The starting design was a helical minibinder of 63 residues, set against a DUF5615 domain-containing protein from Alphaproteobacteria.

Target sequence: MKKRKLLLDNCVAKDVVARLRADGHDVVTVAERGDDPGDPAILAAAASEGRAIITIDHDFGTLVFRDGSKHLGVLRLRQSSAAALAERASQLVNLHGDDLEASAFVTDDGDRVRVTKR

Starting binder: NRTLRELAEEAIEFVYQIDDAKAIKSIEKMGGAGLDEKVKNQLISYAESGETYNLLRLIYSHL

Modelled complex:
């Protein structure tokens, strides 16, 4: 299993953080860094640190698609129970980690996954 | 009486839900809200051909 560098926003449950760290990934959270700096700063930090972003509700789409901001990748999960979200995040990081490192926008609807590349 | 911006946001949400059929319906309504017909046809073409990156860039440009 290839280890990934990830940044999780504040809306992602702590169970997800714990699961991805248990999987061996290098996980940091916005919460661990203090006050929420806003989506542009989160995206910029992720890009400068070589991290993909995992989110459930932030609209990074404006920054990525309208503004063309440089980023590694974004995994947008569908909100669910903390346990289901942790399992789903683990699966999708494993299956789509290379896509995320290629700066794809990976969208999960809870059932299907769409990988959106440039 | 929905605005162009509201319909664009609705279309984007359907794209994120991986429901391109509903996204296309929202895009068709954008024509009635003032979207240029050629732009609307291009959006529908991108949606029908699965060009999701180009679709989202063009929709977001109208926000």
């Amino acid at each position: 299993m290839k280890k990934r560098k990830l940044l999780l926003d504040n809306c992602v449950a702590k169970d997800v953080v714990a699961r991805l760290r248990a999987d061996g990934h290098d996980v940091v959270t916005v919460a661990e860094r203090g006050d929420d700096p806003g989506d542009p700063a989160i995206l910029a930090a992720a890009a400068s640190e070589g991290r993909a972003i995992i989110t459930i509700d932030h609209d990074f789409g404006t920054l990525v698609f309208r503004d063309g901001s440089k980023h590694l990748g974004v995994l947008r999960l569908r909100q669910s129970s903390a346990a289901a979200l942790a399992e789903r995040a683990s699966q999708l990081v494993n299956l789509h980690g290379d896509d995320l490192e290629a700066s794809a926008f990976v969208t999960d609807d809870g059932d299907r996954v769409r990988v959106t590349k440039r | 009486n929905r605005t162009l911006r509201e319909l664009a946001e609705e279309a984007i949400e359907f794209v994120y839900q991986i429901d391109d059929a509903k996204a296309i319906k929202s895009i068709e309504k954008m024509g009635g809200a003032g979207l240029d017909e050629k732009v609307k046809n291009q959006l529908i073409s991108y949606a029908e051909s699965g060009e999701t990156y180009n679709l989202l860039r063009l929709i977001y440009s109208h926000l």

All structures and outcomes described here were computed from models of the interface, not measured.

On the binder's first helix, E13 formed a salt bridge with target R76, and Y16 lay against target R76, F105 and T107. The loop residue I18 met target D109 and R112 to R114, while D20, on the second helix, paired with target R114. From the fourth helix, T52 and Y53 reached the target's C-terminal stretch, and Y53, L56, R57 and Y60 gathered around target F65.

The first mutant combined Y16W with I18L and scored above the starting design. The larger ring at 16 kept target F105 and exchanged R76 and T107 for F65. Leucine retained the isoleucine's contacts, including a backbone hydrogen bond to target R112, and added T107. Either edit may have improved the hydrophobic fit, and both were carried forward.

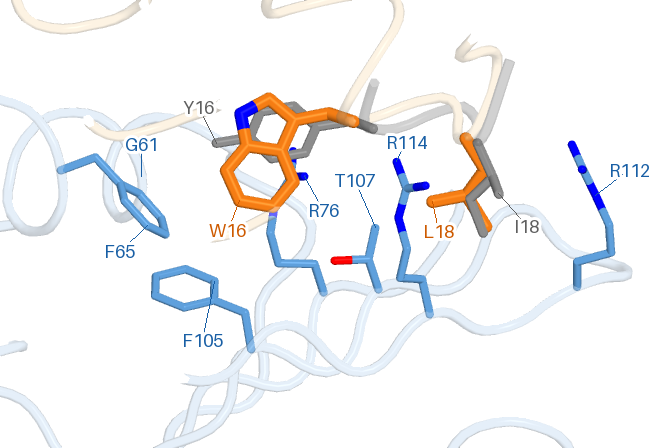
Y16W and I18L, with old side chains gray and new ones orange, beside target residues in blue, including F65, F105, T107 and R112. Each close-up shows one of several predicted models, with close polar atoms joined by dashes; the discussion ignores those that don't recur across predictions.

D20L with T52K gave a large predicted loss against the best design so far, and the binder could not be placed reliably. Leucine cannot form the aspartate's salt bridge to target R114, and lysine put a positive charge where threonine had touched that same arginine, so either could have been responsible.

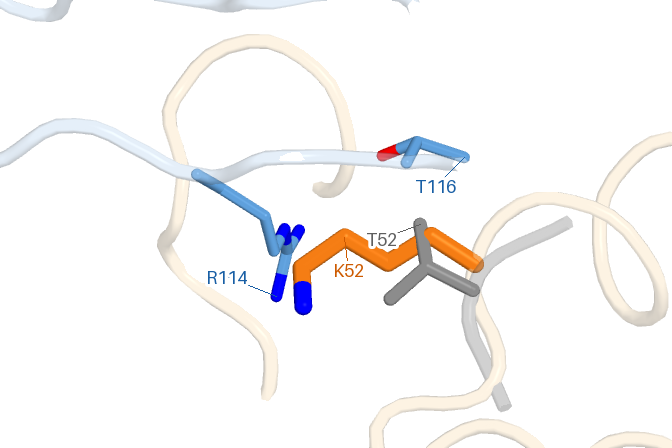
T52K laid onto the earlier pose, with target R114 and T116.

The pair L56Y and Y60F also scored far below the best design so far. Both original residues had rested on target F65, but the mutant's position was uncertain. A tyrosine may have been too bulky for the leucine's place.

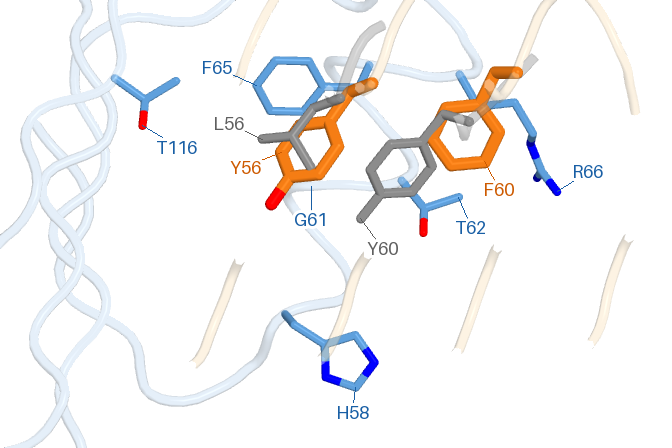
L56Y and Y60F laid onto the earlier pose, near target T62, F65 and R66.

V15W with Y53D was computed to be strongly unfavorable and yielded no dependable complex. Binder V15 had made a backbone hydrogen bond to target R114, while Y53 had covered target F65 and T116 to R118, hydrogen bonding to R118. A short, charged aspartate would probably cover that surface poorly.

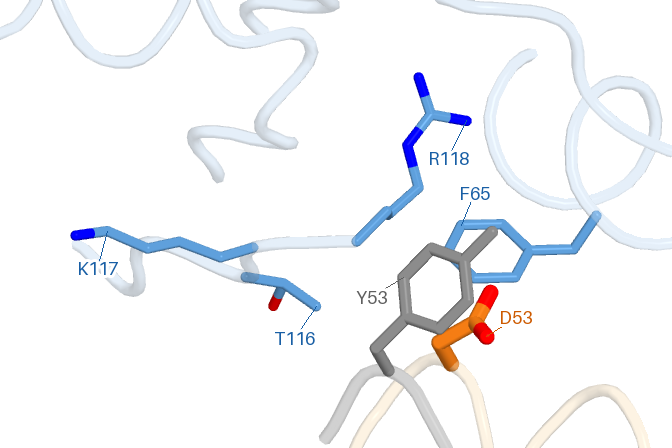
Y53D beside target F65, T116, K117 and R118.

Y60F alone scored below the best design so far. The ring still met target T62, F65 and R66 but left G61, which binder W16 now touched, and binder Y53 lost target T116. The tyrosine hydroxyl therefore seemed to help seat this end of the fourth helix.

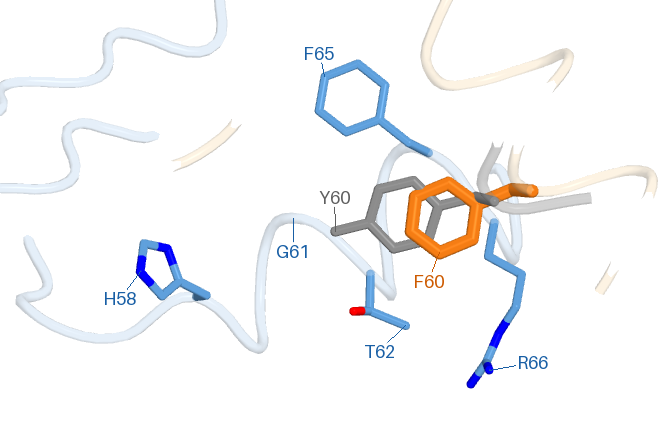
Y60F beside target G61, T62, F65 and R66.

Combining V15Q and R57L produced a large predicted loss. Q15 only grazed target R114, without the former backbone hydrogen bond. L57 stayed against target F65, but its hydrocarbon side chain could not replace the arginine's hydrogen bond to that residue's backbone. Either missing bond may have mattered.

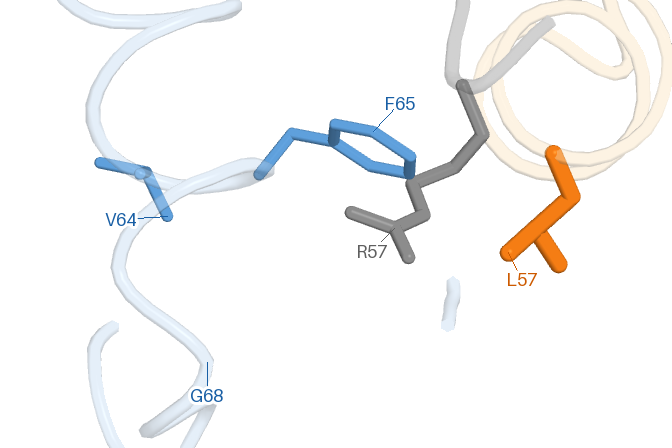
R57L near target V64, F65 and G68.

Y60W scored far below the best design so far. Like phenylalanine, tryptophan ceded target G61 to binder W16. In addition, binder Y53 lost target T116 and K117, and binder R57 no longer lay against target F65, suggesting that the larger ring disturbed packing along the helix.

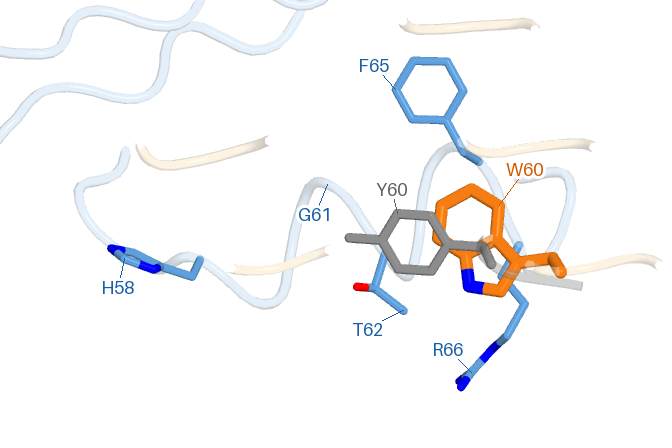
Y60W beside target G61, T62, F65 and R66.

L18F with L56N was computed to be highly unfavorable, with no trustworthy placement of the binder. One leucine had fitted among target T107, D109 and R112 to R114, and the other against target F65. Crowding in the loop or polarity beside that aromatic ring could explain the result.

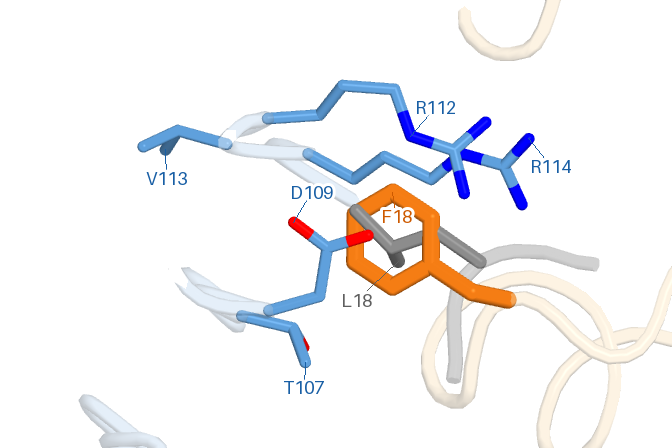
L18F among target T107, D109, R112 and R114.

A large predicted loss also followed L18Q with T52E. The arrangement of the complex was unresolved, so no new contacts could be read. Both edits put longer, more polar side chains where leucine and threonine had packed against target R114.

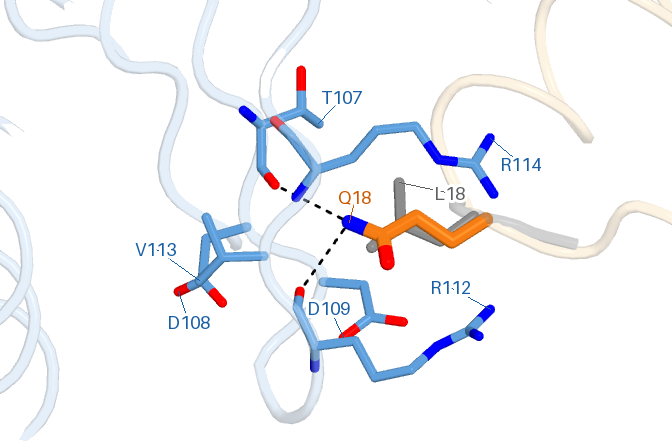
L18Q among target T107, D109, R112 and R114.

Y53W brought a predicted gain and was carried forward. Tryptophan gave up the hydrogen bond to target R118 but still covered F65 and T116 to R118, and it newly reached V64, H71 and F105. Broader contact with this largely nonpolar patch apparently outweighed the lost bond.

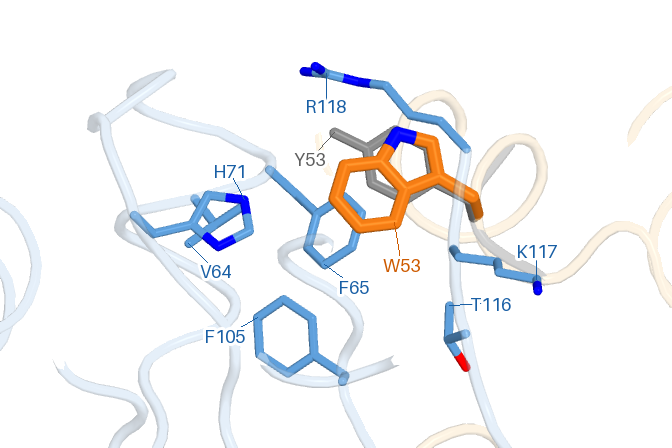
Y53W with target V64, F65, H71, F105 and R118.

Q17E with H62Y scored above the W53 design, and both edits were kept. On the first helix, Q17 had only brushed target D109 and R112, whereas glutamate formed salt bridges with target R76 and R78. Binder position 62 made no lasting target contact before or after. Charge pairing was thus the likelier explanation, although neither edit was tested alone.

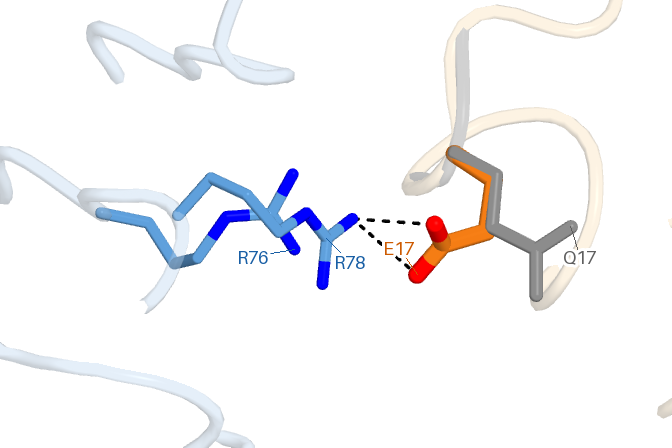
Q17E with target R76 and R78.

W16F with W53Y scored far below this new best design. F16 kept target F65 and F105 but lacked the G61 contact and the backbone hydrogen bond to R76 that W16 had by then acquired. Y53 lost target F105, and binder V15 lost its backbone bond to target R114. The smaller rings seemed to fill the site less completely.

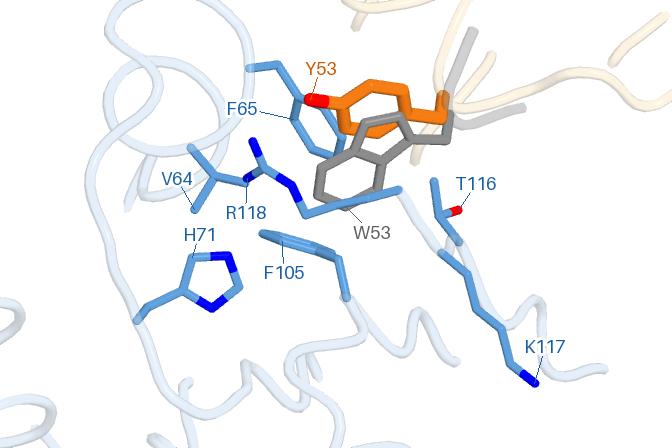
W53Y with target F65, F105, T116 and R118.

L18F with D20E was computed to be strongly unfavorable. Phenylalanine added target V113 but lost the backbone hydrogen bond to R112. Glutamate, despite the same charge, did not preserve the salt bridge to target R114, and binder T52 also parted from that arginine. Side-chain geometry appeared to matter here as well as charge.

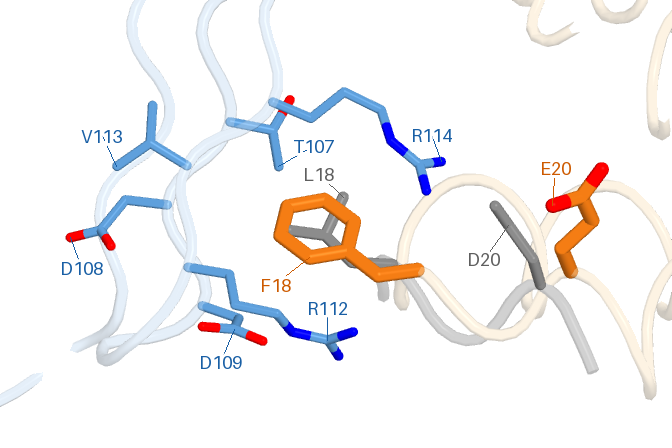
L18F and D20E near target D109, R112, V113 and R114.

E17N with Y60F gave a predicted loss. Neutral asparagine offered a hydrogen bond to target R78 in place of the salt bridges, and F60 again left target G61. Binder W53 traded target F105 for V64, and binder V15 lost its backbone bond. Since Y60F had been unfavorable alone, the cost of removing the charge remained unclear.

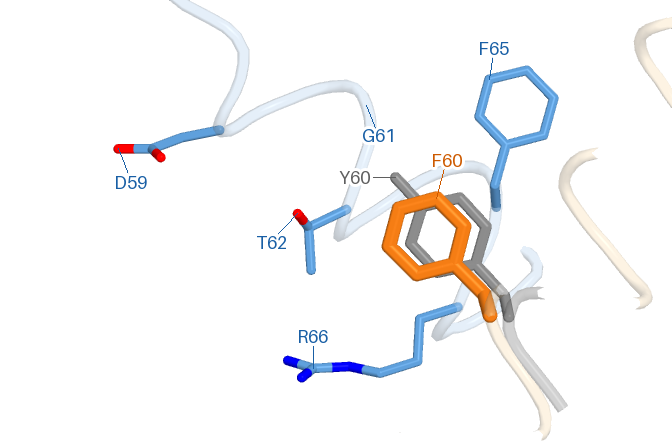
Y60F beside target G61, T62, F65 and R66.

The mutant carrying L18W and W53E scored far below the best design so far and could not be positioned with confidence. It placed a bulky ring in the loop and a carboxylate where tryptophan had met target F65 and F105, both plausibly poor fits.

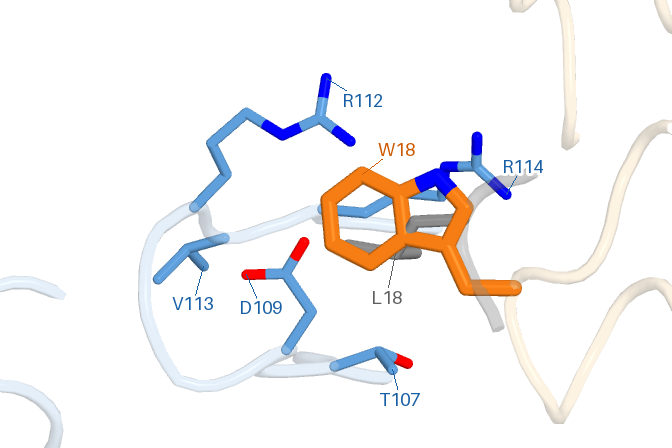
L18W among target T107, D109, R112 and R114.

For D20S with L56K, the predicted loss was again large and the binding mode uncertain. Serine removed the charge that had paired with target R114, while lysine introduced one beside target F65, where a nonpolar residue probably fitted better.

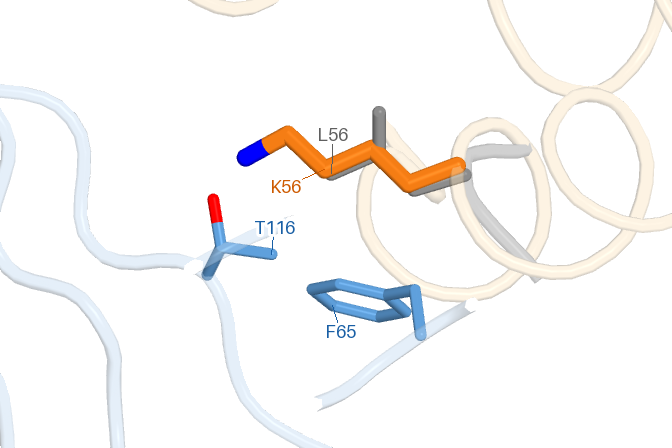
L56K laid onto the earlier pose, with target F65 and T116.

L18F with L63N scored below the best design so far. The binder's terminal residue only skimmed target R66 in either form. F18 again gained target V113 and lost the backbone bond to R112, while binder T52 and W53 lost target R114 and F105, respectively. These changes pointed toward the loop edit without isolating it.

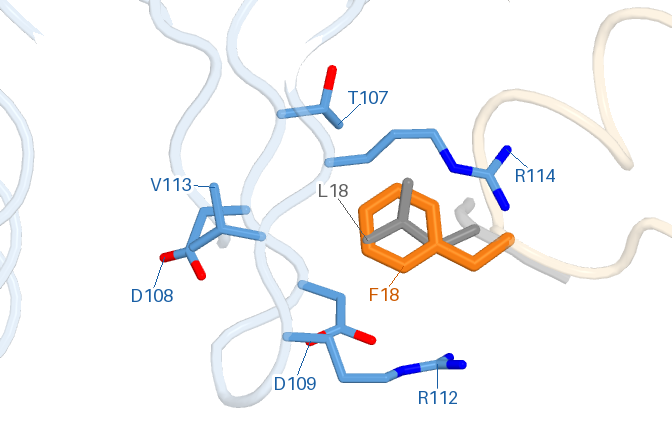
L18F among target T107, R112, V113 and R114.

D20Y with W53A was computed to be highly unfavorable, leaving no reliable model of the complex. The edits removed both the acidic partner of target R114 and the ring spanning target F65 and F105, and their effects could not be separated.

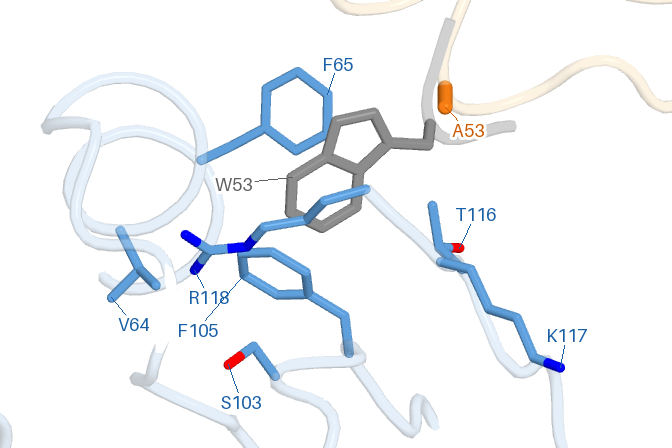
W53A with target F65, F105, T116 and R118.

W53Y with L63F resulted in a large predicted loss. Tyrosine regained the hydrogen bond to target R118 but lost F105 and T116. F63 settled against target R66, and binder Y60 exchanged its contact with target G61 for a hydrogen bond to T62. The added contacts apparently did not make up for the lost packing.

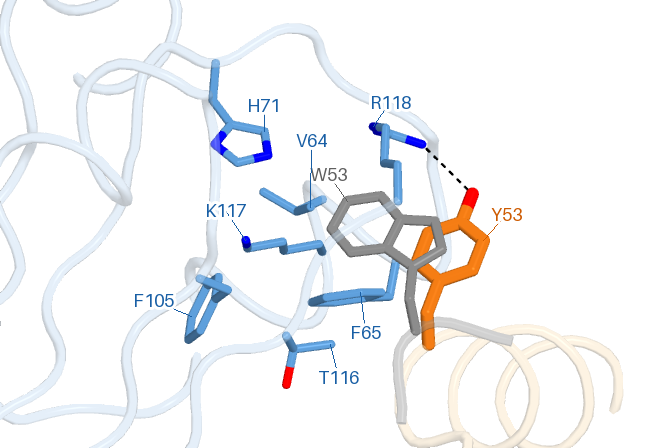
W53Y with target F65, F105, T116 and R118.

The best design overall carried Y16W, Q17E, I18L, Y53W and H62Y. It scored far above the starting design, and its interface was predicted with confidence.

Final binder: NRTLRELAEEAIEFVWELDDAKAIKSIEKMGGAGLDEKVKNQLISYAESGETWNLLRLIYSYL

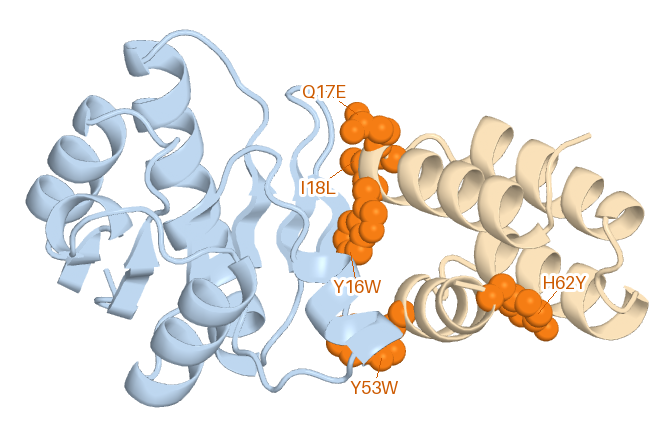
The final complex, with the target pale blue, the binder pale orange and side chains that differ from the start as orange spheres.

Taken together, the predictions favored a binder that covered the target's F65 and F105 with large aromatic rings and met the nearby arginines with acids. Tryptophan suited binder positions 16 and 53, with the clearest evidence at 53. Glutamate at 17 paired with target R76 and R78, and aspartate at 20 with target R114. Leucine at 18 packed while preserving the loop's backbone bond to target R112, and tyrosine at 60 was preferred to both phenylalanine and tryptophan. Binder V15, T52, L56 and R57 completed the interface, although they were changed only in paired edits.

Those paired edits suggested what to avoid: aromatic or polar residues at 18, replacement of the aspartate at 20, charge at 52, smaller or acidic residues at 53, and polar or bulky residues at 56. Added size was favored where it reached the target's aromatic patch and left the neighboring contacts in place.